Client: The target is a high potential iron-sulfur proteins family profile domain-containing protein from Myxococcia.

Target sequence: MLRRVGGGFALLVLAPVAAAVEGCGKKELSCTSTTGLTPADVQTRTALQYVDHATDPAKPCRACRLFRSAGEAACGGCEVVKGPINPAGGCSAWAART

Starting antibody Fv, each chain numbered sequentially: VH: EVKLHQSGAELVNPGASVKISCKAPGYFFDFRLTEWVKQRPGHGLEWIGEIDTEDGETNYNEKFKDKATFTADTSSNTAYMQLSSLTSDDSAVYYCAKIQHRYWGQGTTVTVSS VL: DIELTQSPSSMYASLGERVTITCKASQDISLGLNWFQQKPGKSPKTLIYHAKLLNDGVPSRFSGSGSGQDYSLIISSLEFEDMGIYYCLQVKVIPLTFGGGTKLELK

In silico complex, binder last:
Amino acid sequence: MLRRVGGGFALLVLAPVAAAVEGCGKKELSCTSTTGLTPADVQTRTALQYVDHATDPAKPCRACRLFRSAGEAACGGCEVVKGPINPAGGCSAWAART
Amino acid sequence: EVKLHQSGAELVNPGASVKISCKAPGYFFDFRLTEWVKQRPGHGLEWIGEIDTEDGETNYNEKFKDKATFTADTSSNTAYMQLSSLTSDDSAVYYCAKIQHRYWGQGTTVTVSS
Amino acid sequence: DIELTQSPSSMYASLGERVTITCKASQDISLGLNWFQQKPGKSPKTLIYHAKLLNDGVPSRFSGSGSGQDYSLIISSLEFEDMGIYYCLQVKVIPLTFGGGTKLELK
Repeated sequence: MLRRVGGGFALLVLAPVAAAVEGCGKKELSCTSTTGLTPADVQTRTALQYVDHATDPAKPCRACRLFRSAGEAACGGCEVVKGPINPAGGCSAWAART
Repeated sequence: EVKLHQSGAELVNPGASVKISCKAPGYFFDFRLTEWVKQRPGHGLEWIGEIDTEDGETNYNEKFKDKATFTADTSSNTAYMQLSSLTSDDSAVYYCAKIQHRYWGQGTTVTVSS
Repeated sequence: DIELTQSPSSMYASLGERVTITCKASQDISLGLNWFQQKPGKSPKTLIYHAKLLNDGVPSRFSGSGSGQDYSLIISSLEFEDMGIYYCLQVKVIPLTFGGGTKLELK
């Protein structure tokens, strides 16, 4: 009766928990912004075919000699391709560590 | 445009050591790798190795691992290469470079007296 | 180590001539090749990076071509200031390695 209508209170409790979980970790890392890059840097990024997710799973940025990590949850950098670099990303300038 | 500034020419005795500096104006995330290159007439150009000036990690050409030692001072944005146990074969022009950023230093001539 | 074989080792050319210098790698370097010029007593100046990309401030008469193991530097119309030594450099695999150079002289 009223306690079962209070089951709507249990639904309200569930809703806040779900919202908190969604705020913590549902975004996939995106490193595609070219804000602040020169036109030449943007051109190099395009010419080297940078992608946020490597098409060759053996050649991700995280395994590249030229990659500079800021952790798996953050965009890193690269010695060749300017701007944000996804650890899972790739480009045609990928270079093996020895 | 950014220039790499190397220390001056060195005239040294066999068996001595020298330390060459390479200073970049300003330090940016994109300028961390510093490459070192040897040039001798008749022997072409040889890559000695590289240092990440932020974390100090190094990669040496196997040919130079017992000859060259890289260090860096991140507070002054300066990389160093020390050459030890000098012989006449070490007489050369030495360049620092940020090859991936397409910048070269002016070169440092080392002359090992005979 | 990756060997780079430049051809020719030296050449003579006239002003306005189209000049082609080649660089052959001992294995696929996937466009990981730079071209630079060095004049006597001067530091190297990078002309082309990633095989085909023109470096900032380099005249448009310079271009690069090729893929895999075979690469070329092209000067479409030779100018007086283009005299010097040209080198290729592979940046794909450690140790980085250089071509033997091509000395370009005015005929």

Consultant: All structures and binding effects here are predictions, not measurements, and may be mistaken.

Client: What does heavy-chain F29Y do?

Consultant: F29, in CDR-H1, has no lasting hold on the target. The design scores level with the starting baseline. Y29 makes no steady contact either, though heavy-chain F31 now meets the target's K82.

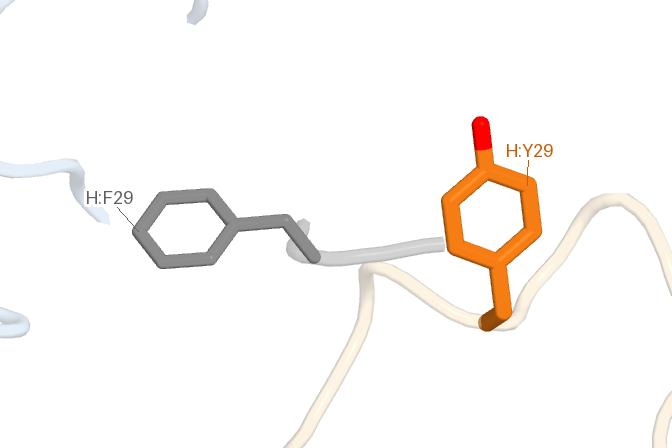
Heavy-chain F29Y, with the old binder overlaid on the new pose, old side chain gray and new orange; no target residue (blue elsewhere) is near enough to draw. Throughout, dashed lines are the polar contacts of just the one model drawn; some don't hold up in repeat predictions, and the text doesn't count them.

Client: And heavy-chain Q100F, in CDR-H3?

Consultant: Q100 rests against the target's L66, E79 and V80. Predicted affinity holds steady. Phenylalanine covers the same residues, so its ring apparently adds little.

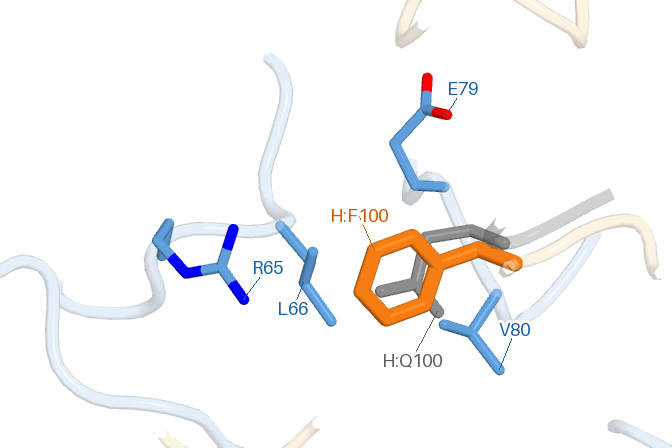
Heavy-chain Q100F beside target R65, L66, E79 and V80.

Client: What about light-chain Y49L?

Consultant: This framework tyrosine hydrogen-bonds to the target's T44. The modelled interface improves, making this the baseline. Leucine has no steady contact, but light-chain H50 trades its hydrogen bond to target S92 for contact with V80, and heavy-chain F31 meets target K82. The smaller side chain may let neighbouring loops settle better.

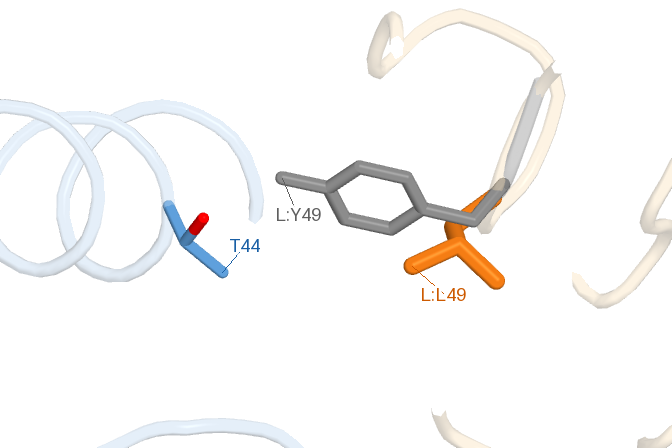
Light-chain Y49L near target T44.

Client: Next, heavy-chain E54D+Q100N?

Consultant: E54, in CDR-H2, sits clear of the target, while Q100 now touches its L66 and V80. The design ties with the baseline. D54 stays clear and N100 keeps only V80, so shortening both seems tolerated.

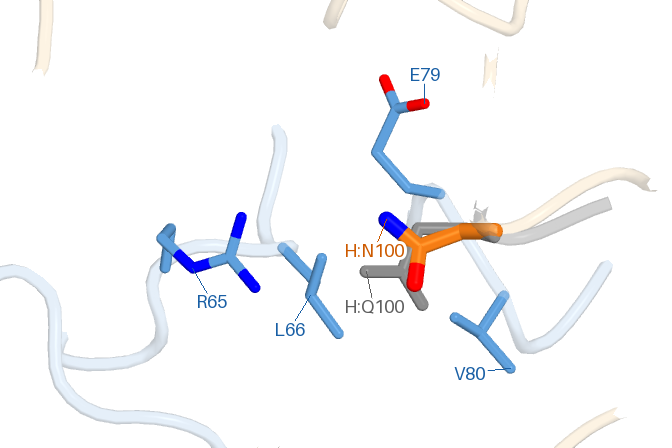
Heavy-chain Q100N with target R65, L66, E79 and V80.

Client: How does light-chain D56N+L96F fare?

Consultant: D56, in CDR-L2, has no stable contact, and L96, in CDR-L3, grazes the target's R65. Predicted affinity falls. N56 brushes target A40 and F96 presses against R65, but light-chain V91 loses its backbone hydrogen bond to that arginine. The ring may crowd it, although either swap could be responsible.

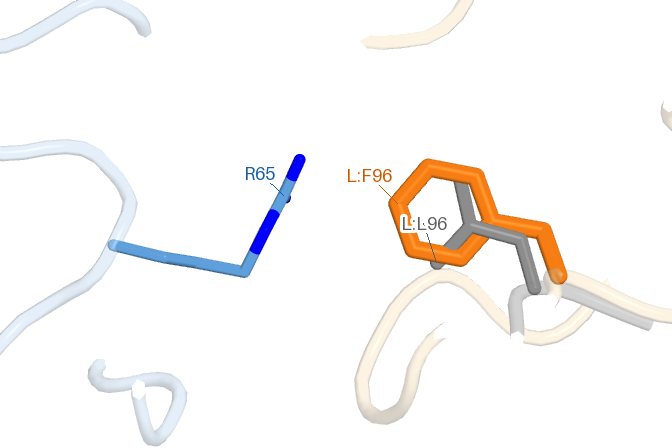
Light-chain L96F next to target R65.

Client: Heavy-chain F31Y + light-chain I94L?

Consultant: F31, in CDR-H1, lies against the target's K82, and I94, in CDR-L3, against its R65. The score is essentially unchanged. Both contacts survive, as is reasonable for such similar side chains.

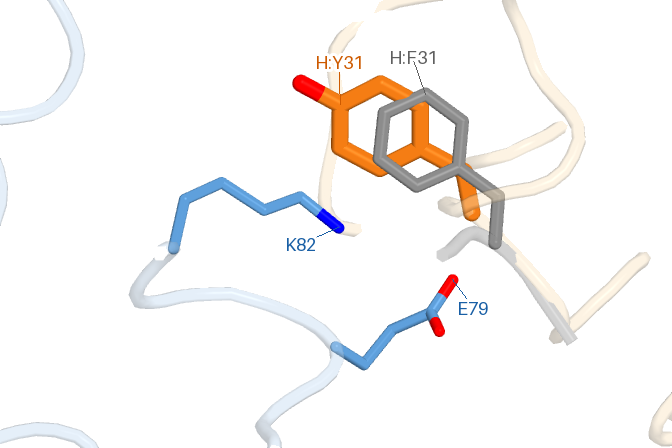
Heavy-chain F31Y with target E79 and K82.

Client: And heavy-chain F31I + light-chain I94V?

Consultant: The same contacts, target K82 and R65, are at stake. This design also matches the baseline. Both persist, and V94 adds target T98, while light-chain H50 leaves target V80. Position 31 apparently needs no aromatic ring.

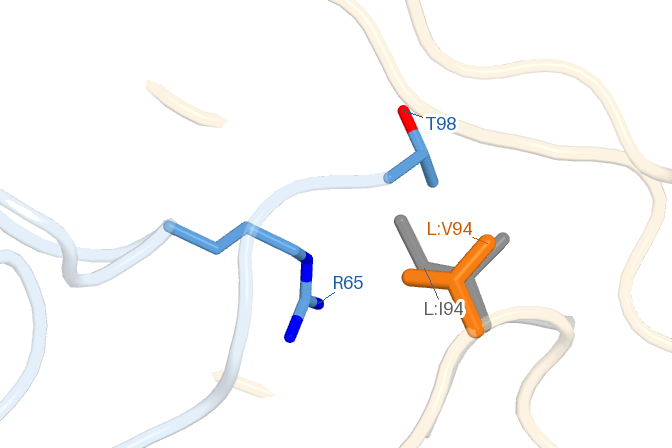
Light-chain I94V with target R65 and T98.

Client: What happens with heavy-chain D30N+E50S?

Consultant: D30's backbone hydrogen-bonds to the target's R68, and E50, in CDR-H2, forms a salt bridge with its R65. The design is inferior by the score. N30 only skims target R68 and E79, and S50 offers R65 a neutral hydrogen bond. Heavy-chain E35 picks up a salt bridge to R65 and light-chain K92 a backbone bond to target A96, but light-chain V91 releases R65. Removing two acids near a basic surface probably costs more than these gains repay.

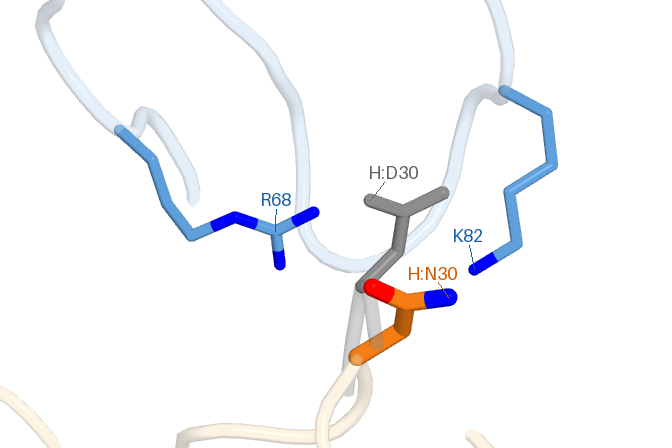
Heavy-chain D30N near target R68 and K82.

Client: Light-chain L96R by itself?

Consultant: L96 has only light contact with the target's R65. The modelled interface deteriorates. R96 puts a positive charge beside that arginine, and light-chain V91 and K92 lose hydrogen bonds to target R65 and S92, respectively. Repulsion is the likely cause.

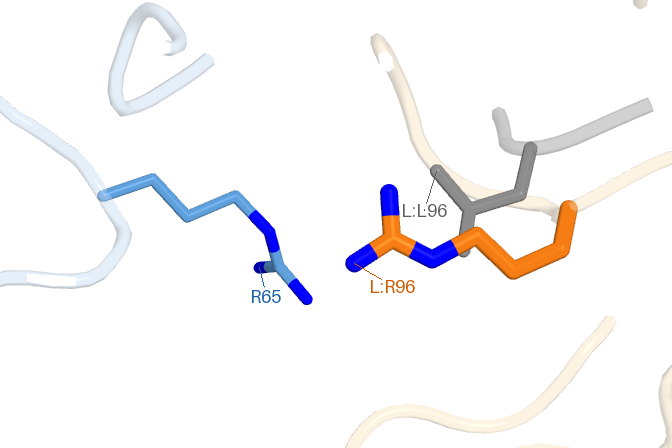
Light-chain L96R beside target R65.

Client: What of heavy-chain L33I + light-chain H50R?

Consultant: L33, in CDR-H1, nestles against the target's E79 and bonds to it through the backbone. H50, in CDR-L2, touches target L48 and V80. This scores below the baseline. I33 keeps both interactions, while R50 exchanges V80 for A93. Among other shifts, heavy-chain E50 loses its salt bridge to target R65. Arginine may suit this nonpolar patch poorly, but neither swap is isolated.

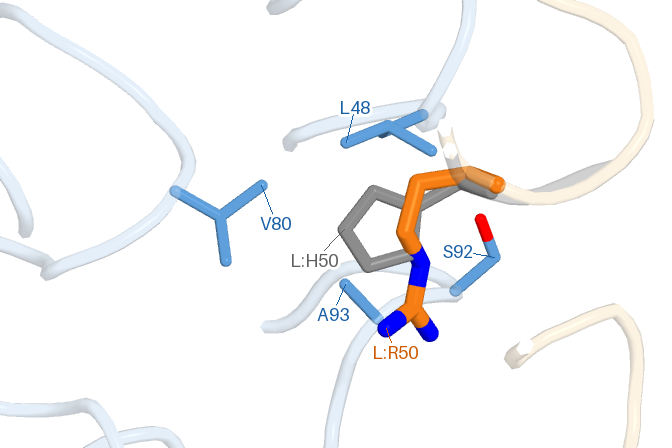
Light-chain H50R among target L48, V80, S92 and A93.

Client: Heavy-chain L33G + light-chain L53I?

Consultant: L33 holds the target's E79, and L53, in CDR-L2, leans on L48 in a target helix. Predicted affinity falls sharply. The complex is too uncertain for its contacts to be read. Glycine removes a side chain and loosens the backbone, while isoleucine changes the branching, and either might spoil the fit.

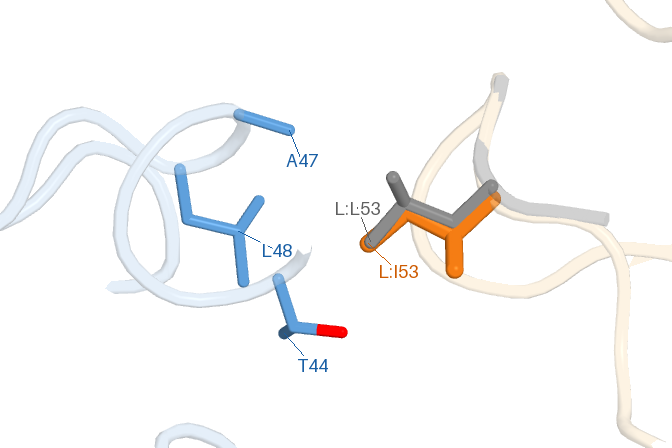
Light-chain L53I, overlaid on the earlier design's pose, with target T44, A47 and L48.

Client: And heavy-chain R32T+H101F?

Consultant: R32, in CDR-H1, lies against the target's R68 despite their like charges, and its backbone bonds to target E79. H101, in CDR-H3, hydrogen-bonds to E79's side chain and backbone. The result is inferior by the score. T32 retains only the backbone bond, and F101 has no steady contact. Lost packing and hydrogen bonds plausibly outweigh any relief from repulsion.

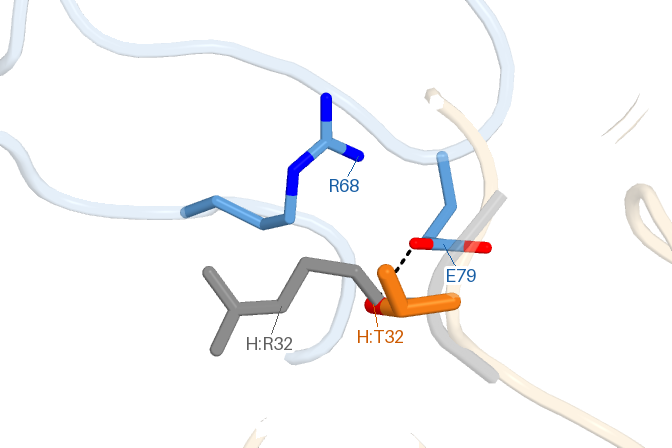
Heavy-chain R32T with target R68 and E79.

Client: How about heavy-chain I99G+Q100N?

Consultant: I99, in CDR-H3, makes no steady contact, and Q100 touches the target's L66 and V80. Predicted affinity rises, and both swaps enter the baseline. G99 grazes target E79, while N100 keeps L66 and V80 and hydrogen-bonds to target R65. That arginine also gains a salt bridge from heavy-chain E35 and firmer contact with light-chain L96, though light-chain K92 lets go of target S92. Since Q100N brought no gain alongside E54D, glycine may give the loop freedom to position the asparagine.

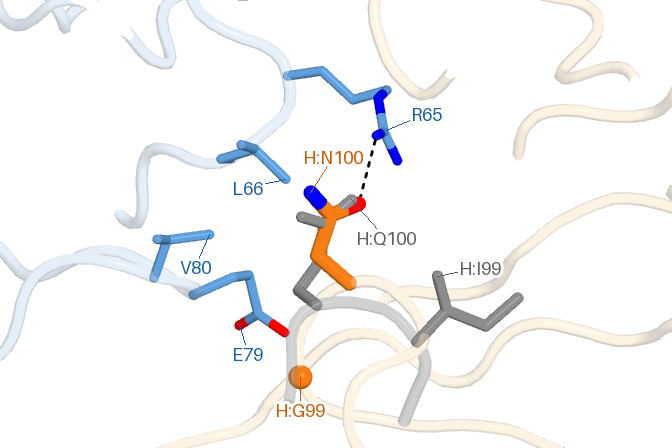
Heavy-chain I99G+Q100N with target R65, L66, E79 and V80.

Client: Light-chain I94L alone?

Consultant: I94 still sits against the target's R65. The design scores on a par with the baseline. Leucine preserves that contact, suggesting that the exact branching matters little here.

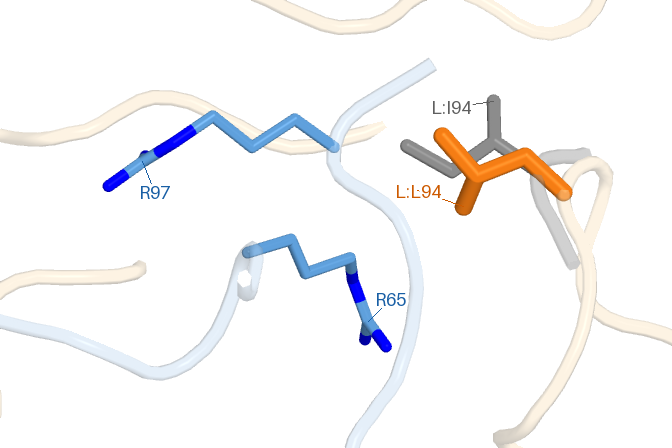
Light-chain I94L near target R65 and R97.

Client: Heavy-chain N59F + light-chain L53A?

Consultant: N59, in CDR-H2, just reaches the target's R97, and L53 rests on its L48. The modelled interface deteriorates markedly. F59 meets target T98, A53 scarcely reaches target A47 and L48, and heavy-chain F31 shifts from target K82 to E79. Lost hydrophobic packing on the helix is a plausible cause, though F59 may contribute.

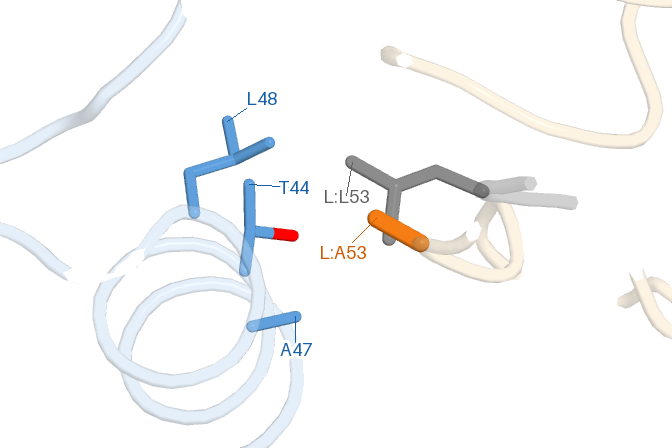
Light-chain L53A facing target T44, A47 and L48.

Client: What does heavy-chain F29S give?

Consultant: F29 has no regular partner on the target. Predicted affinity stays about the same. Serine finds none either, although heavy-chain F31 adds contact with target E79. Position 29 seems to contribute little.

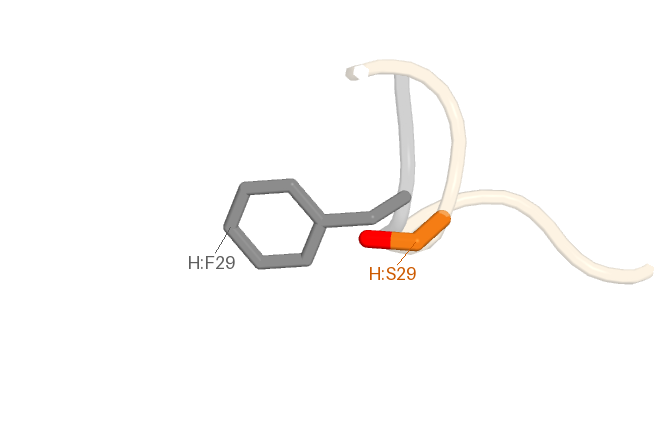
Heavy-chain F29S, with no target residue near enough to draw.

Client: And heavy-chain L33V + light-chain L53V?

Consultant: These leucines contact the target's E79 and L48, respectively. The design scores far below the baseline. The valines keep those contacts, V53 adds target A47, and a few others appear nearby. However, target R65 loses its salt bridge with heavy-chain E35, its hydrogen bond with heavy-chain N100 and its packing with light-chain L96. Shorter side chains may shift the whole pose, disturbing that network.

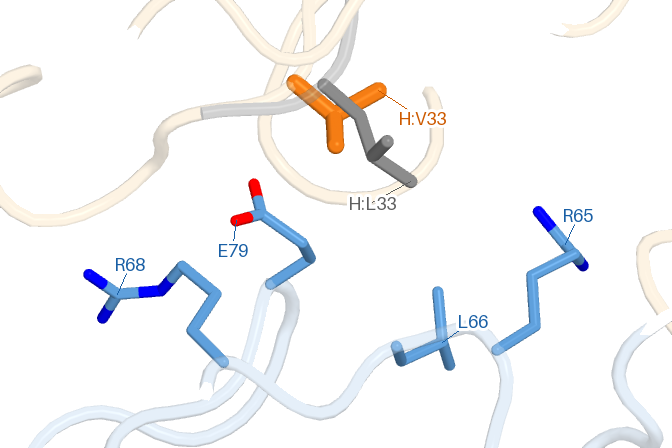
Heavy-chain L33V with target R65, L66, R68 and E79.

Client: Which design is best overall?

Consultant: The one with light-chain Y49L + heavy-chain I99G+Q100N. It scores far above the start, and its predicted interface carries moderate confidence.

Final sequence: VH: EVKLHQSGAELVNPGASVKISCKAPGYFFDFRLTEWVKQRPGHGLEWIGEIDTEDGETNYNEKFKDKATFTADTSSNTAYMQLSSLTSDDSAVYYCAKGNHRYWGQGTTVTVSS VL: DIELTQSPSSMYASLGERVTITCKASQDISLGLNWFQQKPGKSPKTLILHAKLLNDGVPSRFSGSGSGQDYSLIISSLEFEDMGIYYCLQVKVIPLTFGGGTKLELK

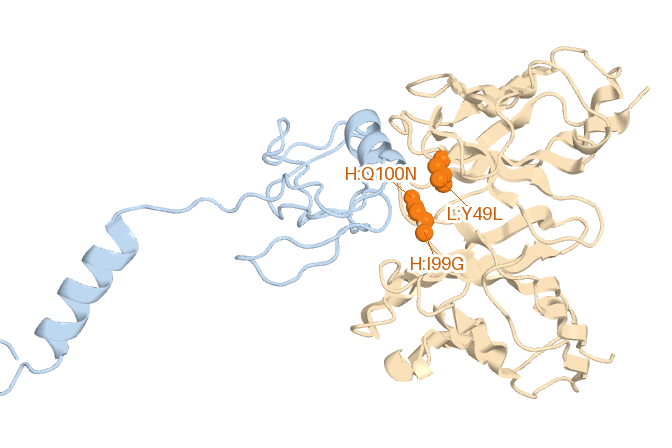
The final complex, target pale blue and binder pale orange, with side chains that differ from the start as orange spheres.

Client: So what does this target want from a binder?

Consultant: The predictions favor surrounding its R65 with acids at heavy-chain 35 and 50, a hydrogen-bonding asparagine at heavy-chain 100 paired with G99, the backbone of light-chain V91, and aliphatic side chains at light-chain 94 and 96. Target E79 takes backbone bonds from heavy-chain R32 and L33, while target K82 suits an acid at heavy-chain 30 and a sizeable hydrophobic residue at 31. On the light chain, they favor leucine over tyrosine at 49, H50 against target V80 and A93, and L53 against target L48.

Heavy-chain 29 and light-chain 94 tolerate the variants tried. The predictions argue against positive charge at light-chain 96, removing the heavy-chain acids at 30 and 50 together, or replacing heavy-chain R32 and H101 together. They also favor keeping heavy-chain L33 and light-chain L53: every design changing either scores lower, though always with a second swap present.